# Replacing residues in an antibody Fv against a response regulator

Target: MERSTKITSTESGILQLLQKGFSNKKISKETGVTINTVKYHLKQIYKKLHAHNRVEAINKFKDINSKPHTQ

Starting Fv: VH: QVQLTESGPGLVAPSQSLSITCTVSGFSLTSYEVHWVRQPPGKGLEWLVVIFQDDSAAYNSALKSRLSISKDNSKSQVFLKMNSLQTDDTAMYYCARGNYFDYWGQGTTLTVSS VL: DIELTQSPATLSVTPGDSVSLSCRASQSVDNELHWYQQKSHESPRLLIKYATTRMSGIPSRFSGSGSGTDFTLSINSVETEDFGMYFCQQSDDMPLTFGGGTKLEIK

In silico complex, binder last:
């Protein structure tokens, strides 16, 4: 089991850009790091969220950020 | 012009620690990630570690317990430390930038010998 | 870890021959496969990035092909300065890994 399984602030920032539909290239420009660095962070995010691709990662991130709706 | 230059101790006794420095010019450490790669004499290349622009790092898991990487952006220097050296750590140590390594340093030789 | 298997281990040729060097990945690396040349006592030199893109300054006799798991470096009409070691490297996943190399030597 990985000791660090929580989404970091850096990873959360990348996930928010991913949710906007940004490509790795666009995320790279927005964050000021290379595409390689973006790929590395995405791989860590996928591992922590148990996701196999960006669509799955976005969906799981939405689930984590969802608050219970009042009825 | 992009350059990377490694400097290190050359000869080290077993169980001691290695500290080597990669000094870069022609690019900023805030723009490109830097990797360490080693090559034992007459053998292939082994990737060790990367430090990214944002100071995050990724390590070869086989060596992670013995490696640490850091950098000083203002000095254009990347620092590699490796603990608990053994004779099979004898190799040429290179720094290189990117994930396809378009620029490499000339390498610095480490010999671990009792 | 993604294993890269290069074949043959040694390739003995005469200048002017055309050769193909193979690199096979244990899982798909898409186009994240790069080729290097290393001469004795020198640092590796990047020849081809992203499977097919020749770097500036690399002679046109070098070309790369393939995707996924099977990749080839071709050298059309080998010249005497081409003898040395050739390595493939993948950048699809950490740890980054290299093939064991192909030695290109004079017959």

The target is a response regulator transcription factor from the FCB group, possibly just one domain of it. The site runs from a loop (Gly32, Val33, Thr34) into a helical stretch bearing Ile35, Asn36, Thr37, Lys39, Tyr40, His41, Lys43 and Lys47. Numbering is sequential along each chain and follows no antibody scheme.

Every structure and outcome here is computed, and no binding has been measured. The starting Fv, which the model cannot place reliably on the target, is the first running best.

## Mutant 1

Light aspartate 93, in CDR-L3, goes to asparagine; its starting contacts are unknown. The replacement is predicted to weaken binding. The pose stays unresolved, though losing a negative charge could matter against a lysine-rich site.

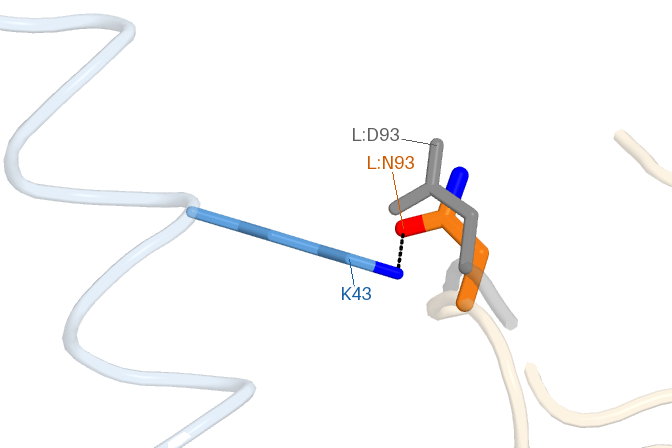
Light aspartate 93 to asparagine near target Lys43, with the old side chain gray, the new one orange and the target blue. Only one of the repeated predictions is pictured each time, with dashes for its possible hydrogen bonds; a bond that most other predictions lack is treated as absent in the text.

## Mutant 2

Heavy alanine 57, in CDR-H2, goes to threonine, and light aspartate 93 to serine. Neither has established contacts. Together they are predicted to weaken binding, with no reliable pose to show why.

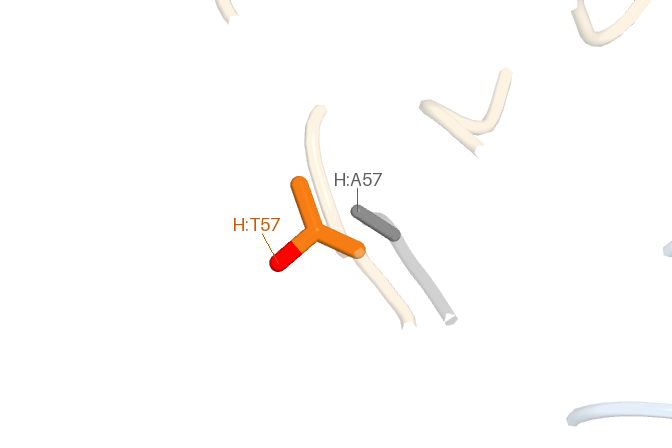
Heavy alanine 57 to threonine, with no target residue near enough to draw.

## Mutant 3

Heavy alanine 57 to threonine is tried alone, again from the unplaced start. Predicted binding is essentially unchanged, and the replacement is not kept. Thr57 only brushes target Tyr40. Its neutrality points to light Ser93 as the liability in mutant 2.

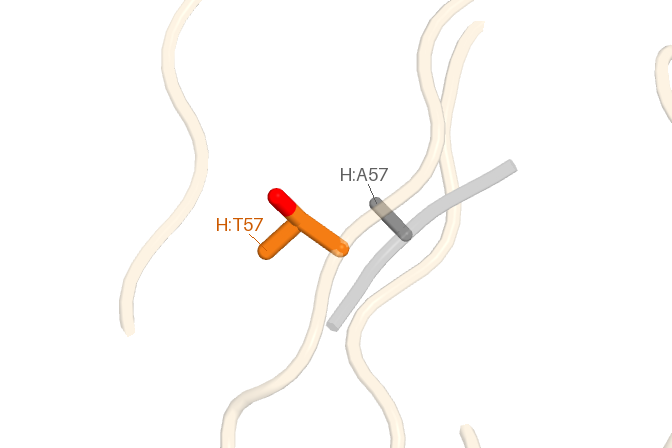
Heavy alanine 57 to threonine, with no target residue in drawing range.

## Mutant 4

In CDR-H3, heavy glycine 98 goes to tryptophan and heavy asparagine 99 to methionine, both without known contacts. The pair is predicted to strengthen binding and becomes the running best. Trp98 rests against target Thr34, and Met99 against target Asn36. The added surface may help seat the loop, but the individual contributions cannot be separated.

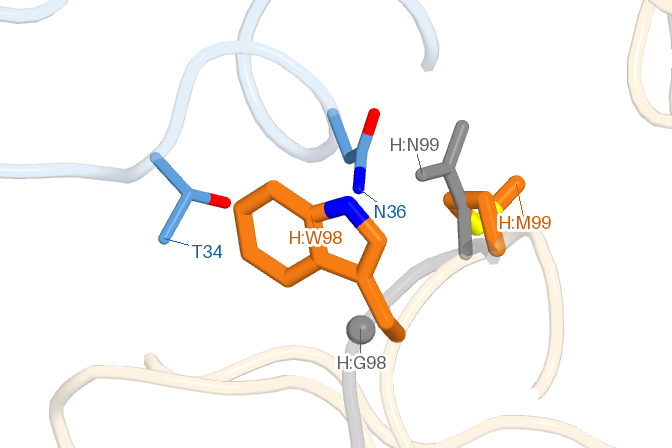
Heavy glycine 98 to tryptophan and asparagine 99 to methionine, with target Thr34 and Asn36.

## Mutant 5

Heavy phenylalanine 52 goes to tyrosine. This CDR-H2 ring lies against target Asn36, Thr37 and Tyr40. The replacement is predicted to weaken binding sharply, and the pose becomes uncertain. A snug fit may leave no room or bonding partner for the hydroxyl.

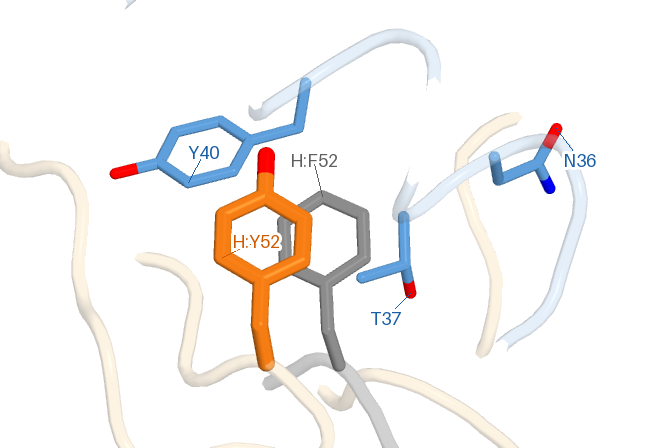
Heavy phenylalanine 52 to tyrosine, with target Asn36, Thr37 and Tyr40.

## Mutant 6

Heavy glutamine 53 goes to aspartate. The glutamine contacts target Val33 and Thr34 and hydrogen-bonds to Thr34 and Thr37. This change is predicted to strengthen binding greatly, making it the running best.

Asp53 keeps the packing and the Thr37 bond, and now bonds to the backbone of Thr34. A short carboxylate probably suits the start of a helix, where backbone amides lack partners. Meanwhile, heavy Trp98 shifts from target Thr34 to Ile35, and heavy Ala57 loses a backbone bond to target Tyr40.

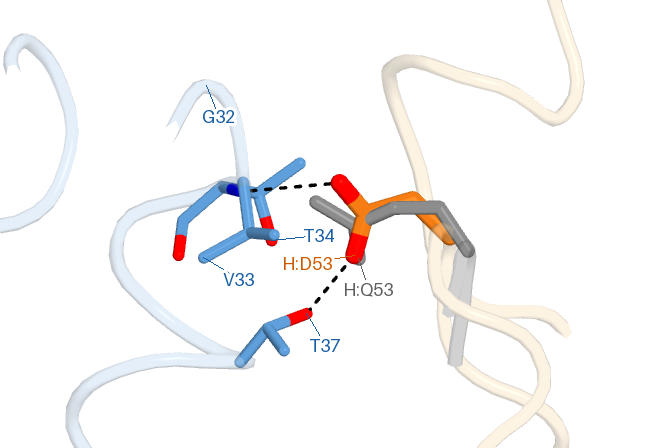
Heavy glutamine 53 to aspartate, with target Gly32, Val33, Thr34 and Thr37.

## Mutant 7

Heavy aspartate 54, which touches target Thr37 and hydrogen-bonds to His41, goes to tyrosine. The mutant is predicted to weaken binding severely and cannot be placed reliably. The ring probably crowds a spot suited to a small hydrogen-bond acceptor.

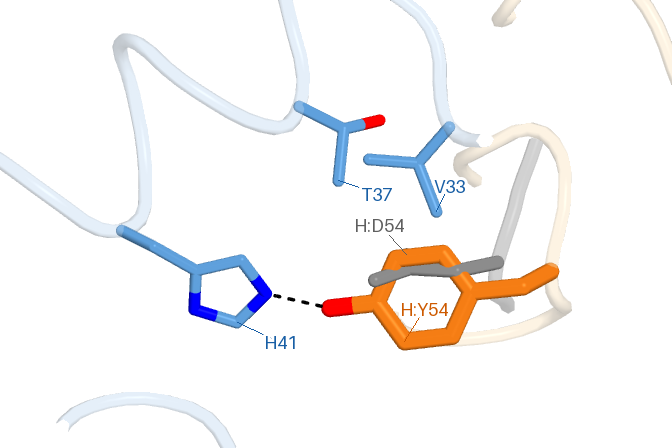
Heavy aspartate 54 to tyrosine, with target Val33, Thr37 and His41.

## Mutant 8

Heavy serine 31 goes to leucine, and light aspartate 93 to glutamate. The serine, in CDR-H1, grazes target Thr34; the aspartate lies against target Lys43 and forms a salt bridge with Lys47. These replacements are predicted to weaken binding. Leu31 remains peripheral, while Glu93 holds no lasting contact. Length may matter as well as charge at light 93, though the leucine could contribute.

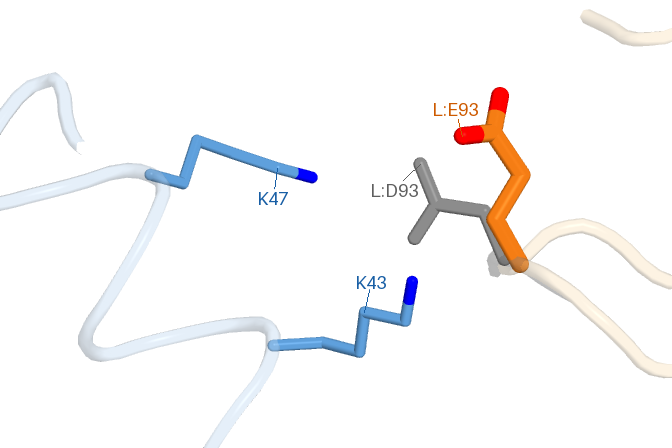
Light aspartate 93 to glutamate, with target Lys43 and Lys47.

## Mutant 9

Heavy aspartate 54 goes to phenylalanine, and light aspartate 93 to asparagine. The first contacts target Thr37 and His41, the second Lys43 and Lys47. The combination is predicted to weaken binding greatly, leaving no dependable pose. Removing a carboxylate from each chain plausibly costs polar anchors at both ends of the helix.

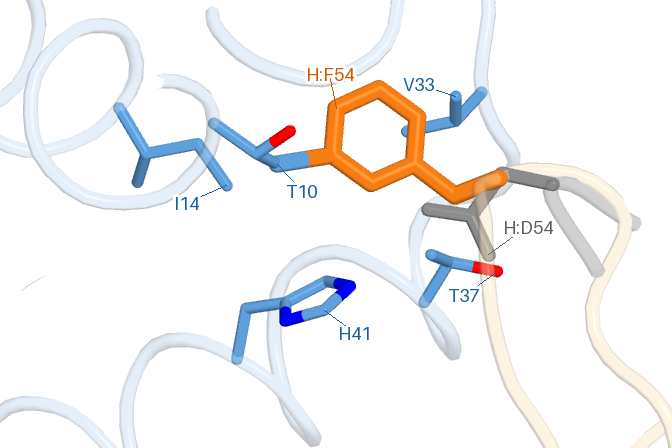
Heavy aspartate 54 to phenylalanine, with target residues including Val33, Thr37 and His41.

## Mutant 10

Heavy glutamate 33 goes to aspartate, and heavy serine 56 to asparagine. The glutamate touches and hydrogen-bonds to target Asn36; the serine skims target Tyr40 and His41. The result is predicted to weaken binding. Asp33 keeps its Asn36 contacts, Asn56 skims only His41, and heavy Asp53 and Trp98 gain contacts with target Thr34. These shifts do not explain the decline.

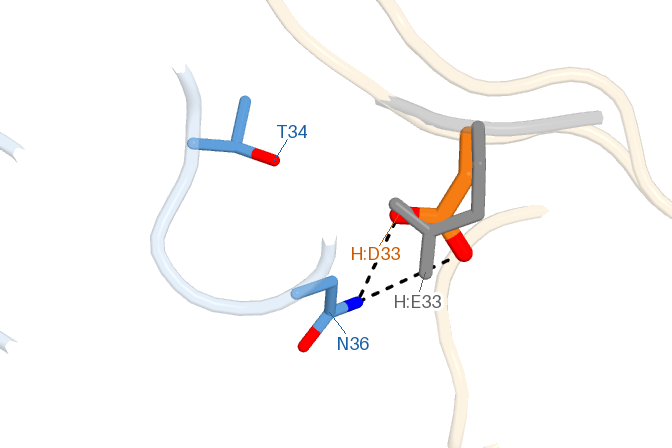
Heavy glutamate 33 to aspartate, with target Thr34 and Asn36.

## Mutant 11

Heavy aspartate 54, bonded to target His41, goes to serine, and heavy serine 56, at the edge of target Tyr40 and His41, to asparagine. This pairing is predicted to weaken binding. Ser54 merely brushes target Val33 and Thr37, Asn56 grazes His41, and heavy Asp53 and Trp98 again gain Thr34 contacts. The missing His41 bond is a likely cost, although Asn56 may share responsibility.

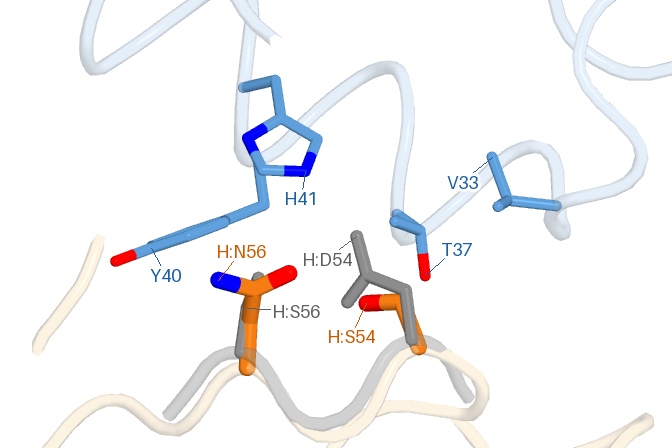
Heavy aspartate 54 to serine and serine 56 to asparagine, with target Val33, Thr37, Tyr40 and His41.

## Mutant 12

Heavy phenylalanine 52 goes to leucine, and light aspartate 92 to proline. The ring sits against target Thr37 and Tyr40, while the aspartate pairs with target Lys43. The mutant is predicted to weaken binding drastically, and its placement is uncertain. Lost aromatic packing, a lost salt bridge or a proline-distorted CDR-L3 could each be responsible.

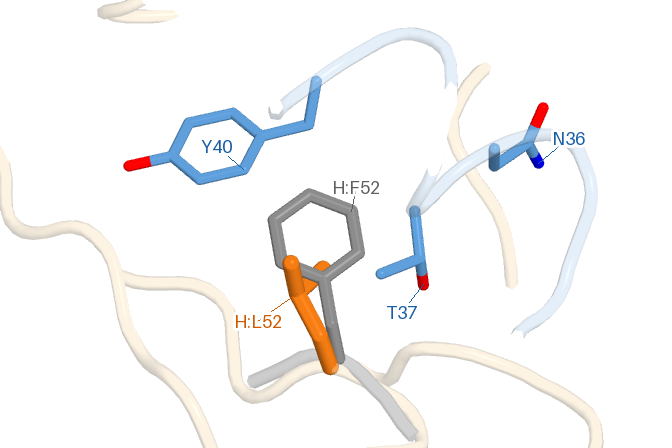
Heavy phenylalanine 52 to leucine, laid onto the earlier design's pose, with target Asn36, Thr37 and Tyr40.

## Mutant 13

Heavy alanine 57 goes to threonine, and heavy methionine 99 back to asparagine. The alanine grazes target Tyr40, and the methionine leans on target Asn36. Together they are predicted to strengthen binding, and both enter the running best.

The Thr57 backbone hydrogen-bonds to Tyr40, Asn99 adds a hydrogen bond to its packing against Asn36, and heavy Trp98 regains target Thr34. An amide probably complements Asn36 better than methionine does, but neither replacement is tested alone in this background.

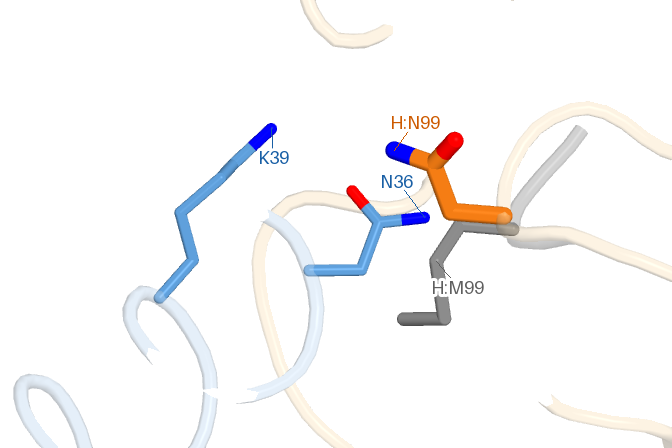
Heavy methionine 99 to asparagine, with target Asn36 and Lys39.

## Mutant 14

Heavy threonine 30, which brushes target Thr34, goes to tyrosine, and heavy glutamate 33, bonded to target Asn36, to leucine. The pair is predicted to weaken binding substantially. Tyr30 finds no stable partner, and Leu33 touches Asn36 without bonding. Heavy Asn99 also loses its Asn36 bond, and heavy Trp98 leaves target Ile35. Disrupted bonding around Asn36 probably outweighs a new bond from heavy Asp53 to Thr34.

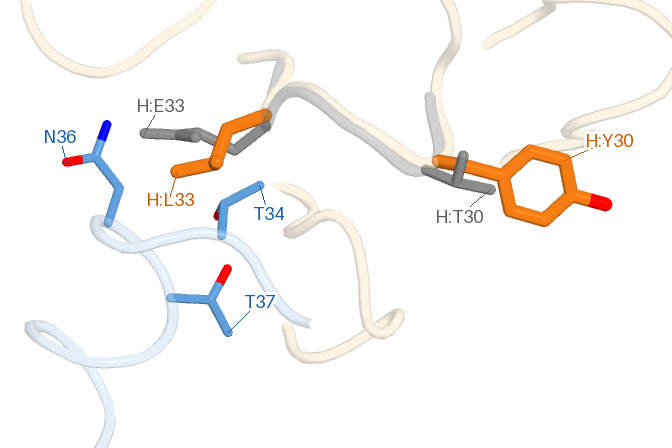
Heavy glutamate 33 to leucine and threonine 30 to tyrosine, with target Thr34, Asn36 and Thr37.

## Mutant 15

Heavy serine 56 goes to arginine, and light glutamate 32, in CDR-L1, to serine. Heavy Ser56 skims target Tyr40 and His41, while the glutamate forms a salt bridge with target Lys39. The replacements are predicted to weaken binding markedly, with no trustworthy pose remaining. Both make the Fv more positive, which probably suits this basic surface poorly.

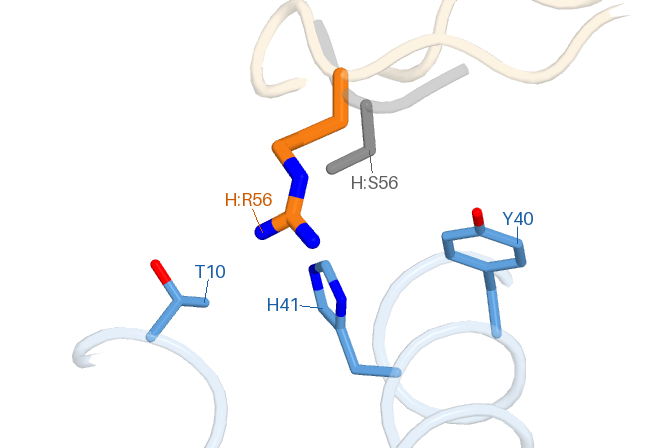
Heavy serine 56 to arginine, with target Thr10, Tyr40 and His41.

## Mutant 16

Heavy tryptophan 98 goes back to glycine, and light aspartate 93 to serine. The tryptophan covers target Thr34, Ile35 and Asn36; the aspartate engages target Lys43 and Lys47. This mutant is predicted to weaken binding. Neither new residue holds a contact, and heavy Asn99 loses its bond to Asn36. Lost packing and lost charge pairing may both contribute.

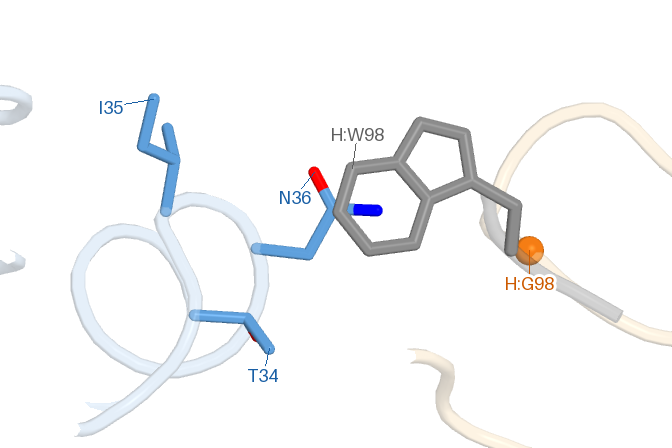
Heavy tryptophan 98 to glycine, with target Thr34, Ile35 and Asn36.

## Mutant 17

Heavy serine 56, lightly touching target Tyr40 and His41, goes to leucine. The replacement is predicted to weaken binding. Leu56 fits against both rings, and heavy Asp53 gains a bond to target Thr34. However, heavy Asp54 stops packing against target Thr37, and heavy Thr57 loses its backbone bond to Tyr40. The added bulk seems to unsettle its CDR-H2 neighbors.

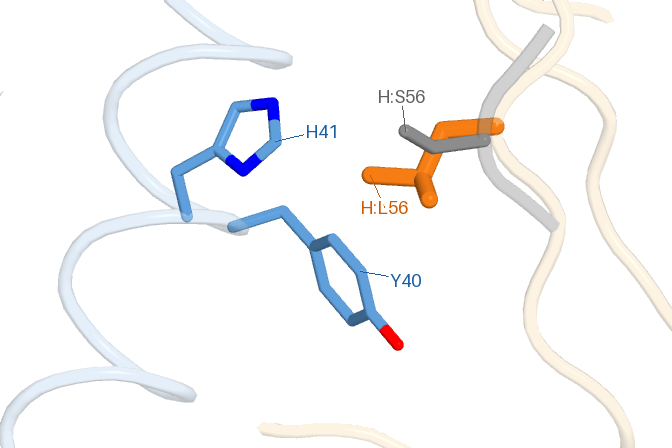
Heavy serine 56 to leucine, with target Tyr40 and His41.

## The best design

Mutant 13 is the overall best, with a confidently modelled interface and far stronger predicted binding than the start. It carries heavy glutamine 53 to aspartate, alanine 57 to threonine and glycine 98 to tryptophan.

Final Fv: VH: QVQLTESGPGLVAPSQSLSITCTVSGFSLTSYEVHWVRQPPGKGLEWLVVIFDDDSTAYNSALKSRLSISKDNSKSQVFLKMNSLQTDDTAMYYCARWNYFDYWGQGTTLTVSS VL: DIELTQSPATLSVTPGDSVSLSCRASQSVDNELHWYQQKSHESPRLLIKYATTRMSGIPSRFSGSGSGTDFTLSINSVETEDFGMYFCQQSDDMPLTFGGGTKLEIK

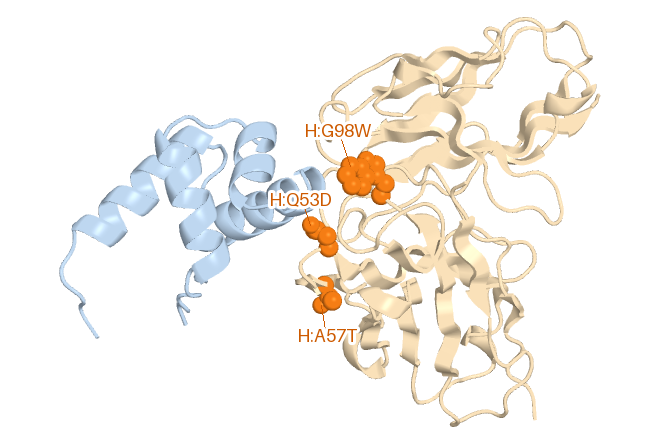
The final complex, with the target pale blue, the Fv pale orange and the side chains that differ from the start as orange spheres.

## What this target wants

The predictions favor short carboxylates in CDR-H2: heavy Asp53 for target Thr34 and Thr37, and heavy Asp54 for target His41. They also favor polar partners for target Asn36, supplied by heavy Glu33 and Asn99. In the light chain, acidic Glu32, Asp92 and Asp93 meet target Lys39, Lys43 and Lys47, respectively.

Aromatic rings provide packing, with heavy Phe52 against target Thr37 and Tyr40, and heavy Trp98 across target Thr34 to Asn36. Heavy Ala58, light Met94 and the heavy Thr57 backbone also surround Tyr40.

The predictions disfavor a hydroxyl on the heavy 52 ring, aromatics at heavy 54, larger side chains at heavy 56, and lengthening or neutralizing light Asp93. Several of these preferences, like those at heavy 33, 98 and 99 and light 32 and 92, rest on paired replacements and are less certain.